Researcher: What does the starting design look like, and how does it sit? The target is a HypC/HybG/HupF family hydrogenase formation chaperone from Pseudomonadota.

Target sequence: MCIGIPMQIVVQREFTAICRGRNGEQEVNTMLIGPQSEGTWILNFIGSAREVITEEDARKLESALDALDAVMRGEEEIDVETYFPDLASGNLLHGQVTAGDKKKRTG

Starting minibinder sequence: HEEEEAEEEEVIERIRTRFVTVITPIIKALSNDDDDRKEALEELKRSLEEVLEILEDDDDDDDESEQVRQIKRRFKKLIRKLIKKIEEKIEAQ

Here is the predicted structure of the unmutated complex.
């Protein structure tokens, strides 16, 4: 069970596509999934597109990779809820974070 | 030595790949199926515990640079935090 890196198809050719991802552009074999529209997100496994994924899933995977990159940079304290919002402990996840009004809650 | 830096990058890339392999299926499940959310969270927890055990077994490589050792330590810390958040989420169900 091998899981690839999310990339977005920029140009679909005959049996390959030029894809763009976090590490730049790469020519990726698309024979397993067939030709795809420009803008399609895929999972690239070692130069081969194995799966088409949604943009939402691609963004969540990119966020998880960002957390890992923070670890690689030397971050000792990773805010897990920032990088993995589906694991947030609160009932409300609305991105409403203000520096000055943490205690101010008005209906 | 450039060869040592290349080997360090290979170890680092294996860590990245191992993390992505575990996380990707669970992110997809959590996005699309609230009815099976508890089961997906338990599977994610189990998978992360397996990665943590692999990393703890791998700590005794005498040839590792200090940089790789620190990356592994911080990565294990991230995994433990993820496991704790997952447990909290399971209990809130």

Modeller: It binds through helices 1 and 3 in the model. Binder Phe19, Ile23, Phe75, Leu78 and Leu82 cover a hydrophobic surface that includes target Ala64, Leu68, Val71, Ile78 and Phe84. Around them, lysines and arginines pair with the target's acidic residues. All structures and outcomes here come from computation, not from experiment.

Researcher: Take a mutant with Lys28 to Arg, Leu30 to Phe and Lys81 to Ser in the binder. How does it compare?

Modeller: Predicted affinity is about the same. Arg28 keeps the salt bridge to target Glu51 and also touches Asp57, while Phe30 lies against target Asp86 and Leu87. Ser81 gives up the lysine's salt bridge to target Glu77. Gains and losses may cancel, and the starting design remains the current lead.

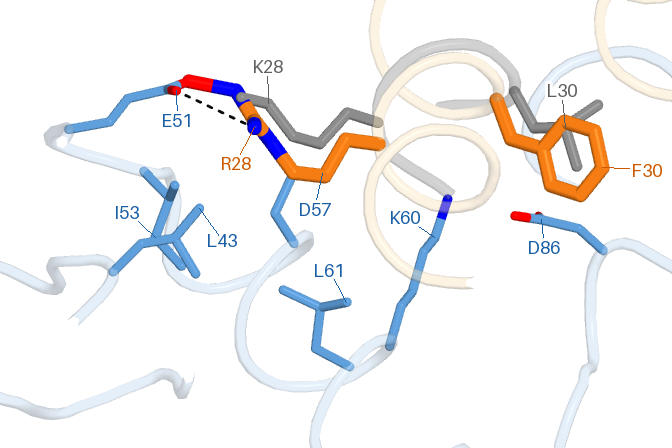
Lys28 to Arg and Leu30 to Phe near target Glu51, Asp57 and Asp86, with old side chains gray, new ones orange and target residues blue. Each close-up shows one of several predicted models, with close polar atoms joined by dashes; the text counts only contacts that most of the models share.

Researcher: What about Phe19 to Val, Arg74 to Glu and Phe75 to Leu?

Modeller: The predicted affinity is far lower. Arg74 formed a salt bridge with target Glu76, whereas Glu74 puts like charges together. Val19 no longer reaches target Ala64, and Leu75 touches target Val71 in place of Leu68. Charge repulsion and thinner packing could both contribute.

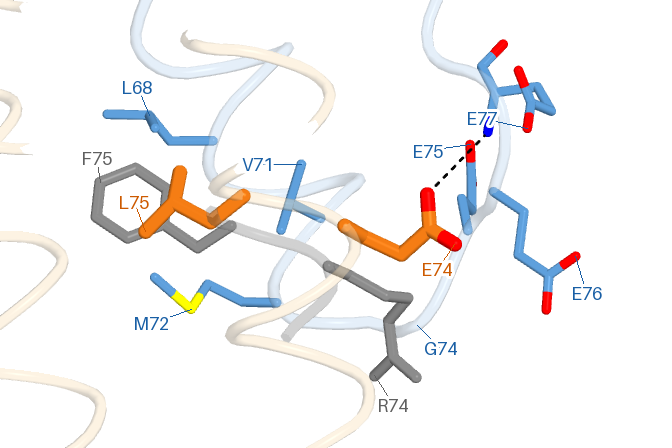
Arg74 to Glu and Phe75 to Leu, with target Leu68, Val71 and Glu76.

Researcher: And Phe19 to Leu, Leu78 to Pro and Lys89 to Arg?

Modeller: This mutant has much lower predicted affinity, and it cannot be placed reliably on the target, so there are no new contacts to read. Leu78 rested against target Val71 and Ile78, and a proline there could disrupt helix 3. That is a plausible cause, but the edits are not separated.

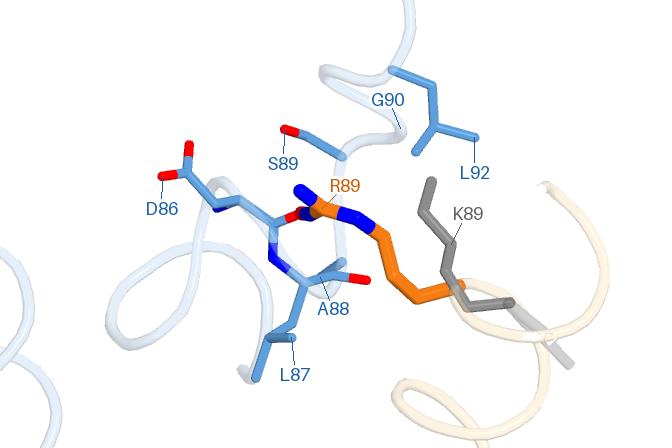
Lys89 to Arg beside target Leu87, Ala88 and Ser89.

Researcher: What does Val20 to Thr do?

Modeller: It leaves predicted affinity essentially unchanged. Val20 contacts target Ile3, while the similarly shaped but more polar threonine only grazes Ile3 and Leu65. That contact seems to tolerate some loosening.

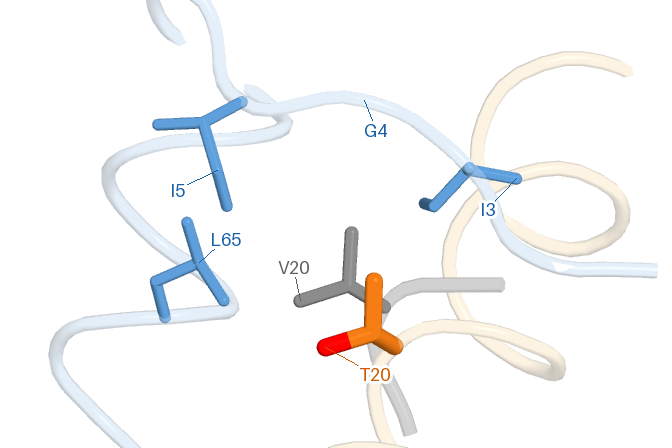
Val20 to Thr near target Ile3 and Leu65.

Researcher: How does Arg74 to Lys fare?

Modeller: Predicted affinity is lower. Lysine keeps the salt bridge to target Glu76, but its backbone hydrogen bond goes to target Gly74, whereas arginine's goes to Val71. Elsewhere, binder Phe19 loses target Ala64 and binder Phe75 gains Val71. I infer that charge alone is not enough, and that arginine's reach and broad hydrogen-bonding group suit this spot.

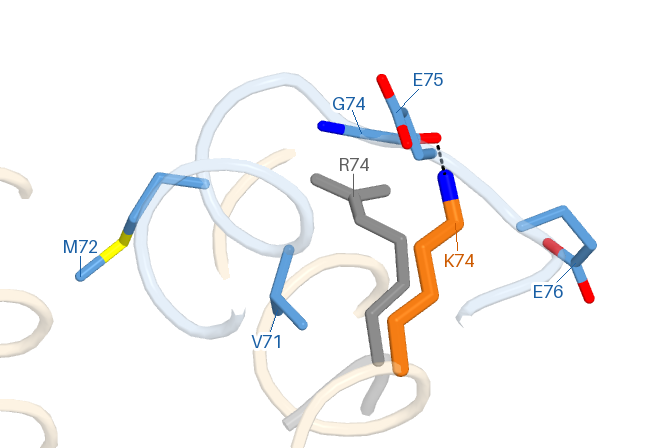
Arg74 to Lys, with target Val71, Gly74 and Glu76.

Researcher: What happens with Leu82 to Phe?

Modeller: Affinity is predicted to be far lower. Leucine touches target Phe84, and the ring adds target Val80 and Leu87. However, binder Phe19 loses target Ala64, and binder Lys77 loses its salt bridge to target Glu76. The extra bulk may shift how the helices sit, though the contacts do not fully explain so large a drop.

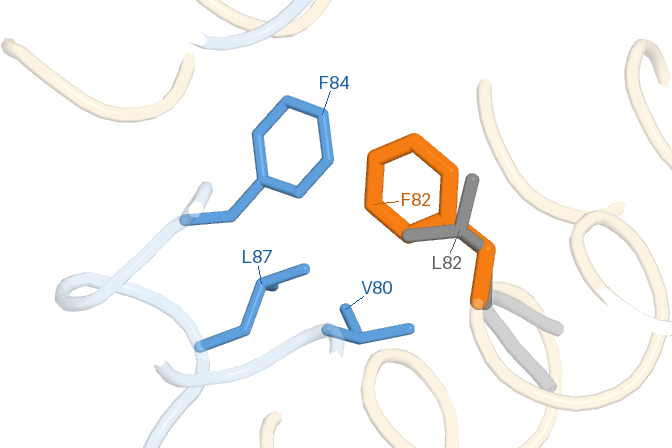
Leu82 to Phe among target Val80, Phe84 and Leu87.

Researcher: Suppose we combine Ile15 to Val, Arg74 to Trp and Phe75 to Met.

Modeller: Then predicted affinity is much lower, and the model finds no trustworthy arrangement for the complex. Tryptophan cannot replace arginine's salt bridge to target Glu76, and methionine removes the ring that met target Leu68. Either could matter, while Ile15 had only a glancing contact with target Met72.

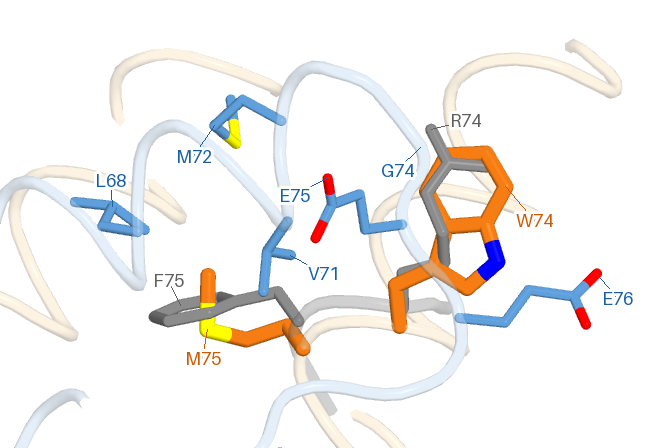
Arg74 to Trp and Phe75 to Met near target Leu68, Val71 and Glu76.

Researcher: Does Lys85 to His change anything?

Modeller: Predicted affinity holds about level. Histidine stays against target Val80 but loses the lysine's contact with Leu87 and its salt bridge to Glu81. The bridge from binder Lys77 to target Glu76 goes too. These charge pairs may add little, as is common for those exposed to water.

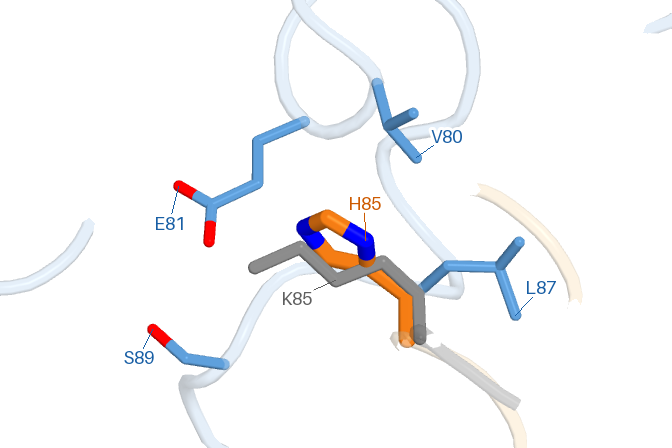
Lys85 to His, with target Val80, Glu81 and Leu87.

Researcher: And Arg14 to Leu?

Modeller: There is no real change in predicted affinity. Neither side chain makes a lasting contact with the target, which fits that result.

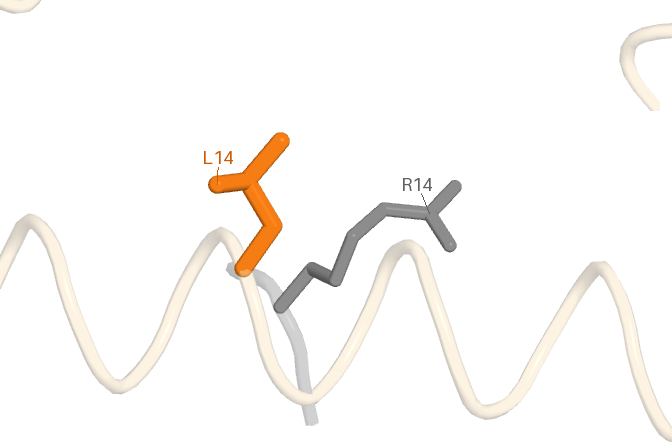
Arg14 to Leu, with no target residue close enough to draw.

Researcher: What about Glu88 to Ala?

Modeller: The mutant matches the current lead in predicted affinity, more or less. This helix 3 position does not engage the target steadily with either residue.

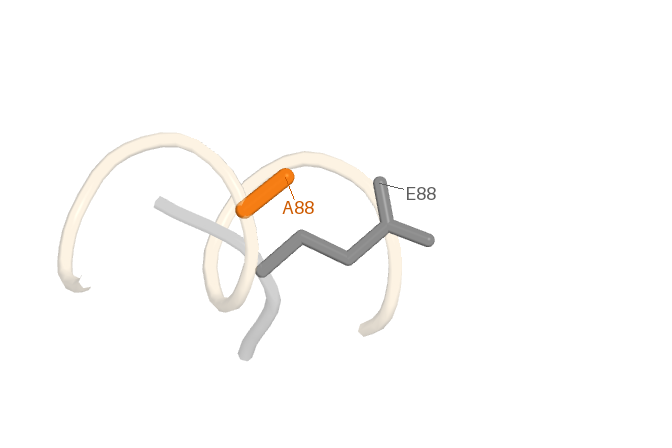
Glu88 to Ala, with no target residue near enough to show.

Researcher: How do Leu30 to His, Arg73 to Asn and Leu78 to Val do together?

Modeller: They give far lower predicted affinity. Asn73 loses arginine's salt bridge to target Glu76, and the shorter Val78 keeps target Ile78 but loses Val71. His30 now meets target Lys60, while binder Ser31 loses its hydrogen bond to that lysine and binder Thr24 loses target Leu61. Both helices lose contacts, so no single edit can be blamed.

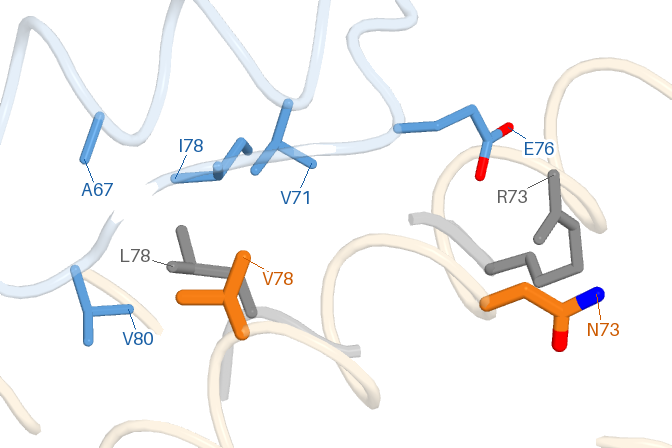
Leu78 to Val and Arg73 to Asn, with target Val71, Glu76 and Ile78.

Researcher: And Ile23 to Val, Asn32 to Leu and Phe75 to Trp?

Modeller: Predicted affinity comes out lower. Val23 still touches target Ala64 and Phe84, Trp75 still meets target Leu68, and binder position 32 stays clear of the target. With the same partners before and after, the contacts do not explain the loss.

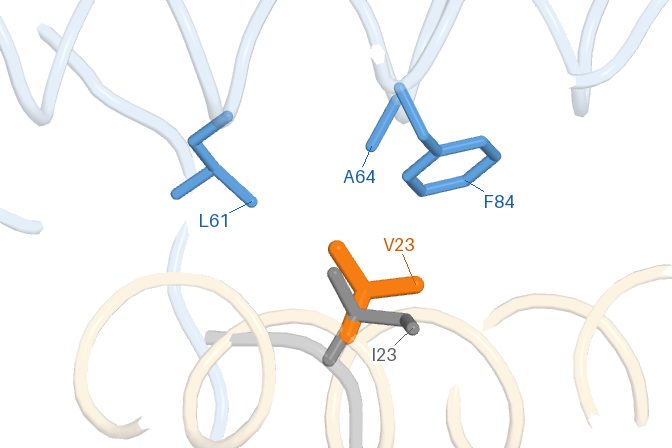
Ile23 to Val near target Leu61, Ala64 and Phe84.

Researcher: What of Arg14 to Leu with Phe19 to Tyr and Ile86 to Val?

Modeller: Predicted affinity is higher, and this mutant becomes the current lead with all three edits. Tyr19 keeps the ring against target Ala64 and Leu68, and its hydroxyl adds a hydrogen bond to the Ala64 backbone. Val86 touches target Leu87 as isoleucine did, and Leu14, neutral on its own, still makes no steady contact. The tyrosine is the likeliest contributor, but no mutant isolates it.

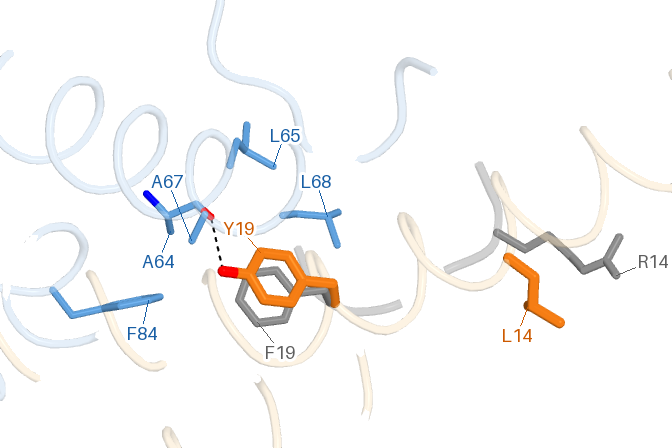
Phe19 to Tyr and Arg14 to Leu, with target Ala64, Leu68 and Phe84.

Researcher: On that background, what does Thr24 to Ile do?

Modeller: It makes predicted affinity higher, and the edit is carried into the current lead. Threonine only brushed target Leu43 and Leu61 in this background, whereas isoleucine sits firmly against both. Replacing a hydroxyl with a larger hydrocarbon group probably fills this hydrophobic patch better.

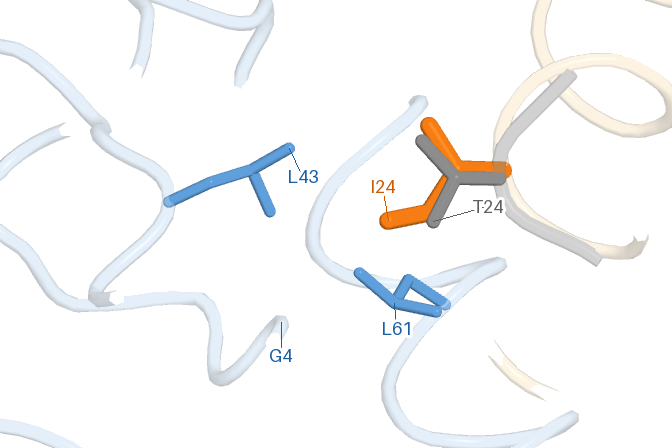
Thr24 to Ile beside target Leu43 and Leu61.

Researcher: How about Glu10 to Ala?

Modeller: Predicted affinity hardly moves, so the current lead stands. Binder position 10 has no steady partner on the target either way. Binder Lys89 picks up a contact with target Leu87, without evident benefit.

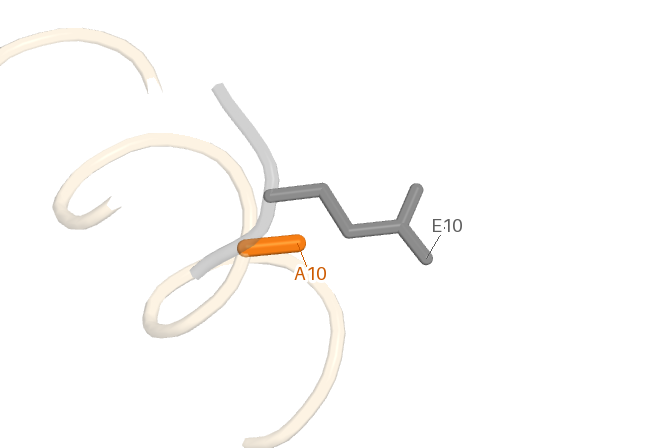
Glu10 to Ala, with no target residue within drawing range.

Researcher: And Thr17 to Gly?

Modeller: That mutant's predicted affinity is lower. Thr17 rests against target Ile3 in the current lead, and glycine has no side chain to do so. Glycine also tends to destabilize helices, so lost packing and a looser helix 1 may both play a part.

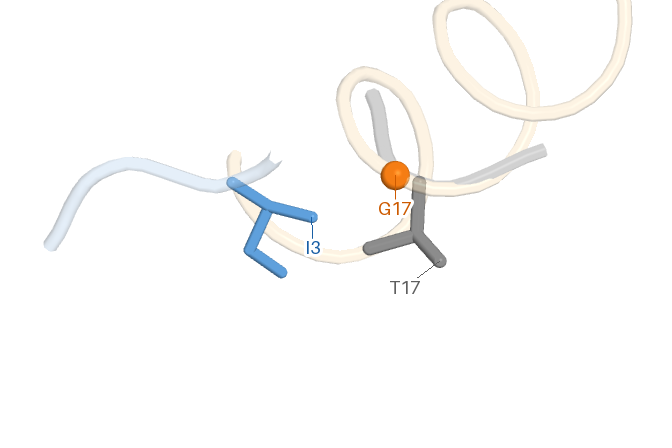
Thr17 to Gly next to target Ile3.

Researcher: What does Glu88 to Ala do in the current lead?

Modeller: Predicted affinity is again about the same. The glutamate just skims target Ser89 here, and losing that faint contact appears to cost nothing. The edit is not kept.

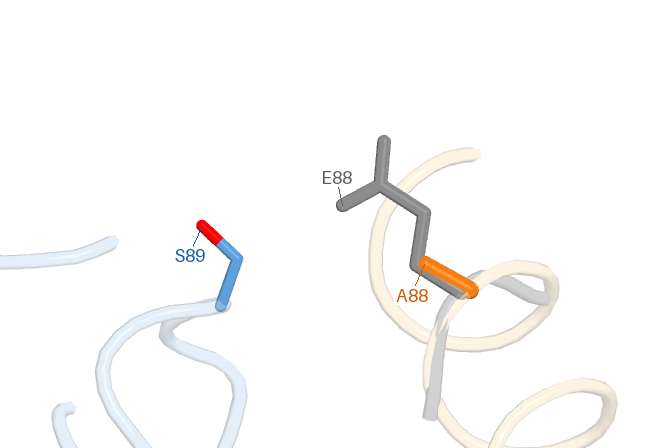
Glu88 to Ala near target Ser89.

Researcher: Which design is best overall?

Modeller: The one carrying Arg14 to Leu, Phe19 to Tyr, Thr24 to Ile and Ile86 to Val. Its predicted affinity is far higher than the starting design's, and its interface is modelled with confidence.

Final sequence: HEEEEAEEEEVIELIRTRYVTVIIPIIKALSNDDDDRKEALEELKRSLEEVLEILEDDDDDDDESEQVRQIKRRFKKLIRKLIKKVEEKIEAQ

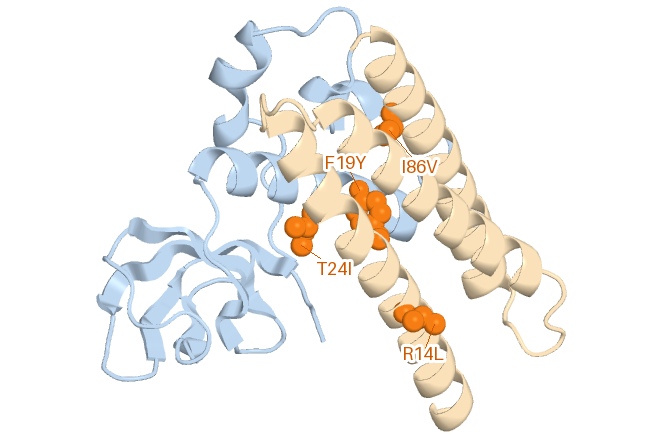
The whole final complex, with the target pale blue, the binder pale orange and side chains that differ from the start as orange spheres.

Researcher: So what does this target want from a binder?

Modeller: The predictions favor well-fitted hydrophobic side chains bordered by positive charge. On binder helix 1, that means isoleucine at 24 against target Leu43 and Leu61, and a side chain at 17 that reaches target Ile3. They also favor a ring at 19 over target Ala64 and Leu68, probably tyrosine for its backbone hydrogen bond.

On helix 3, they favor arginine at 74, which pairs with target Glu76 and bonds to the Val71 backbone, and leucine at 82 against target Phe84. Binder Ile23, Arg73, Phe75 and Leu78 also seem worth keeping, though they were only changed alongside other edits. Binder positions 10, 14, 20, 85 and 88 tolerate the substitutions tried.

The predictions argue against lysine at 74, phenylalanine at 82 and glycine at 17. Less directly, they also argue against an acid facing target Glu76, proline within helix 3 and smaller side chains at the hydrophobic center.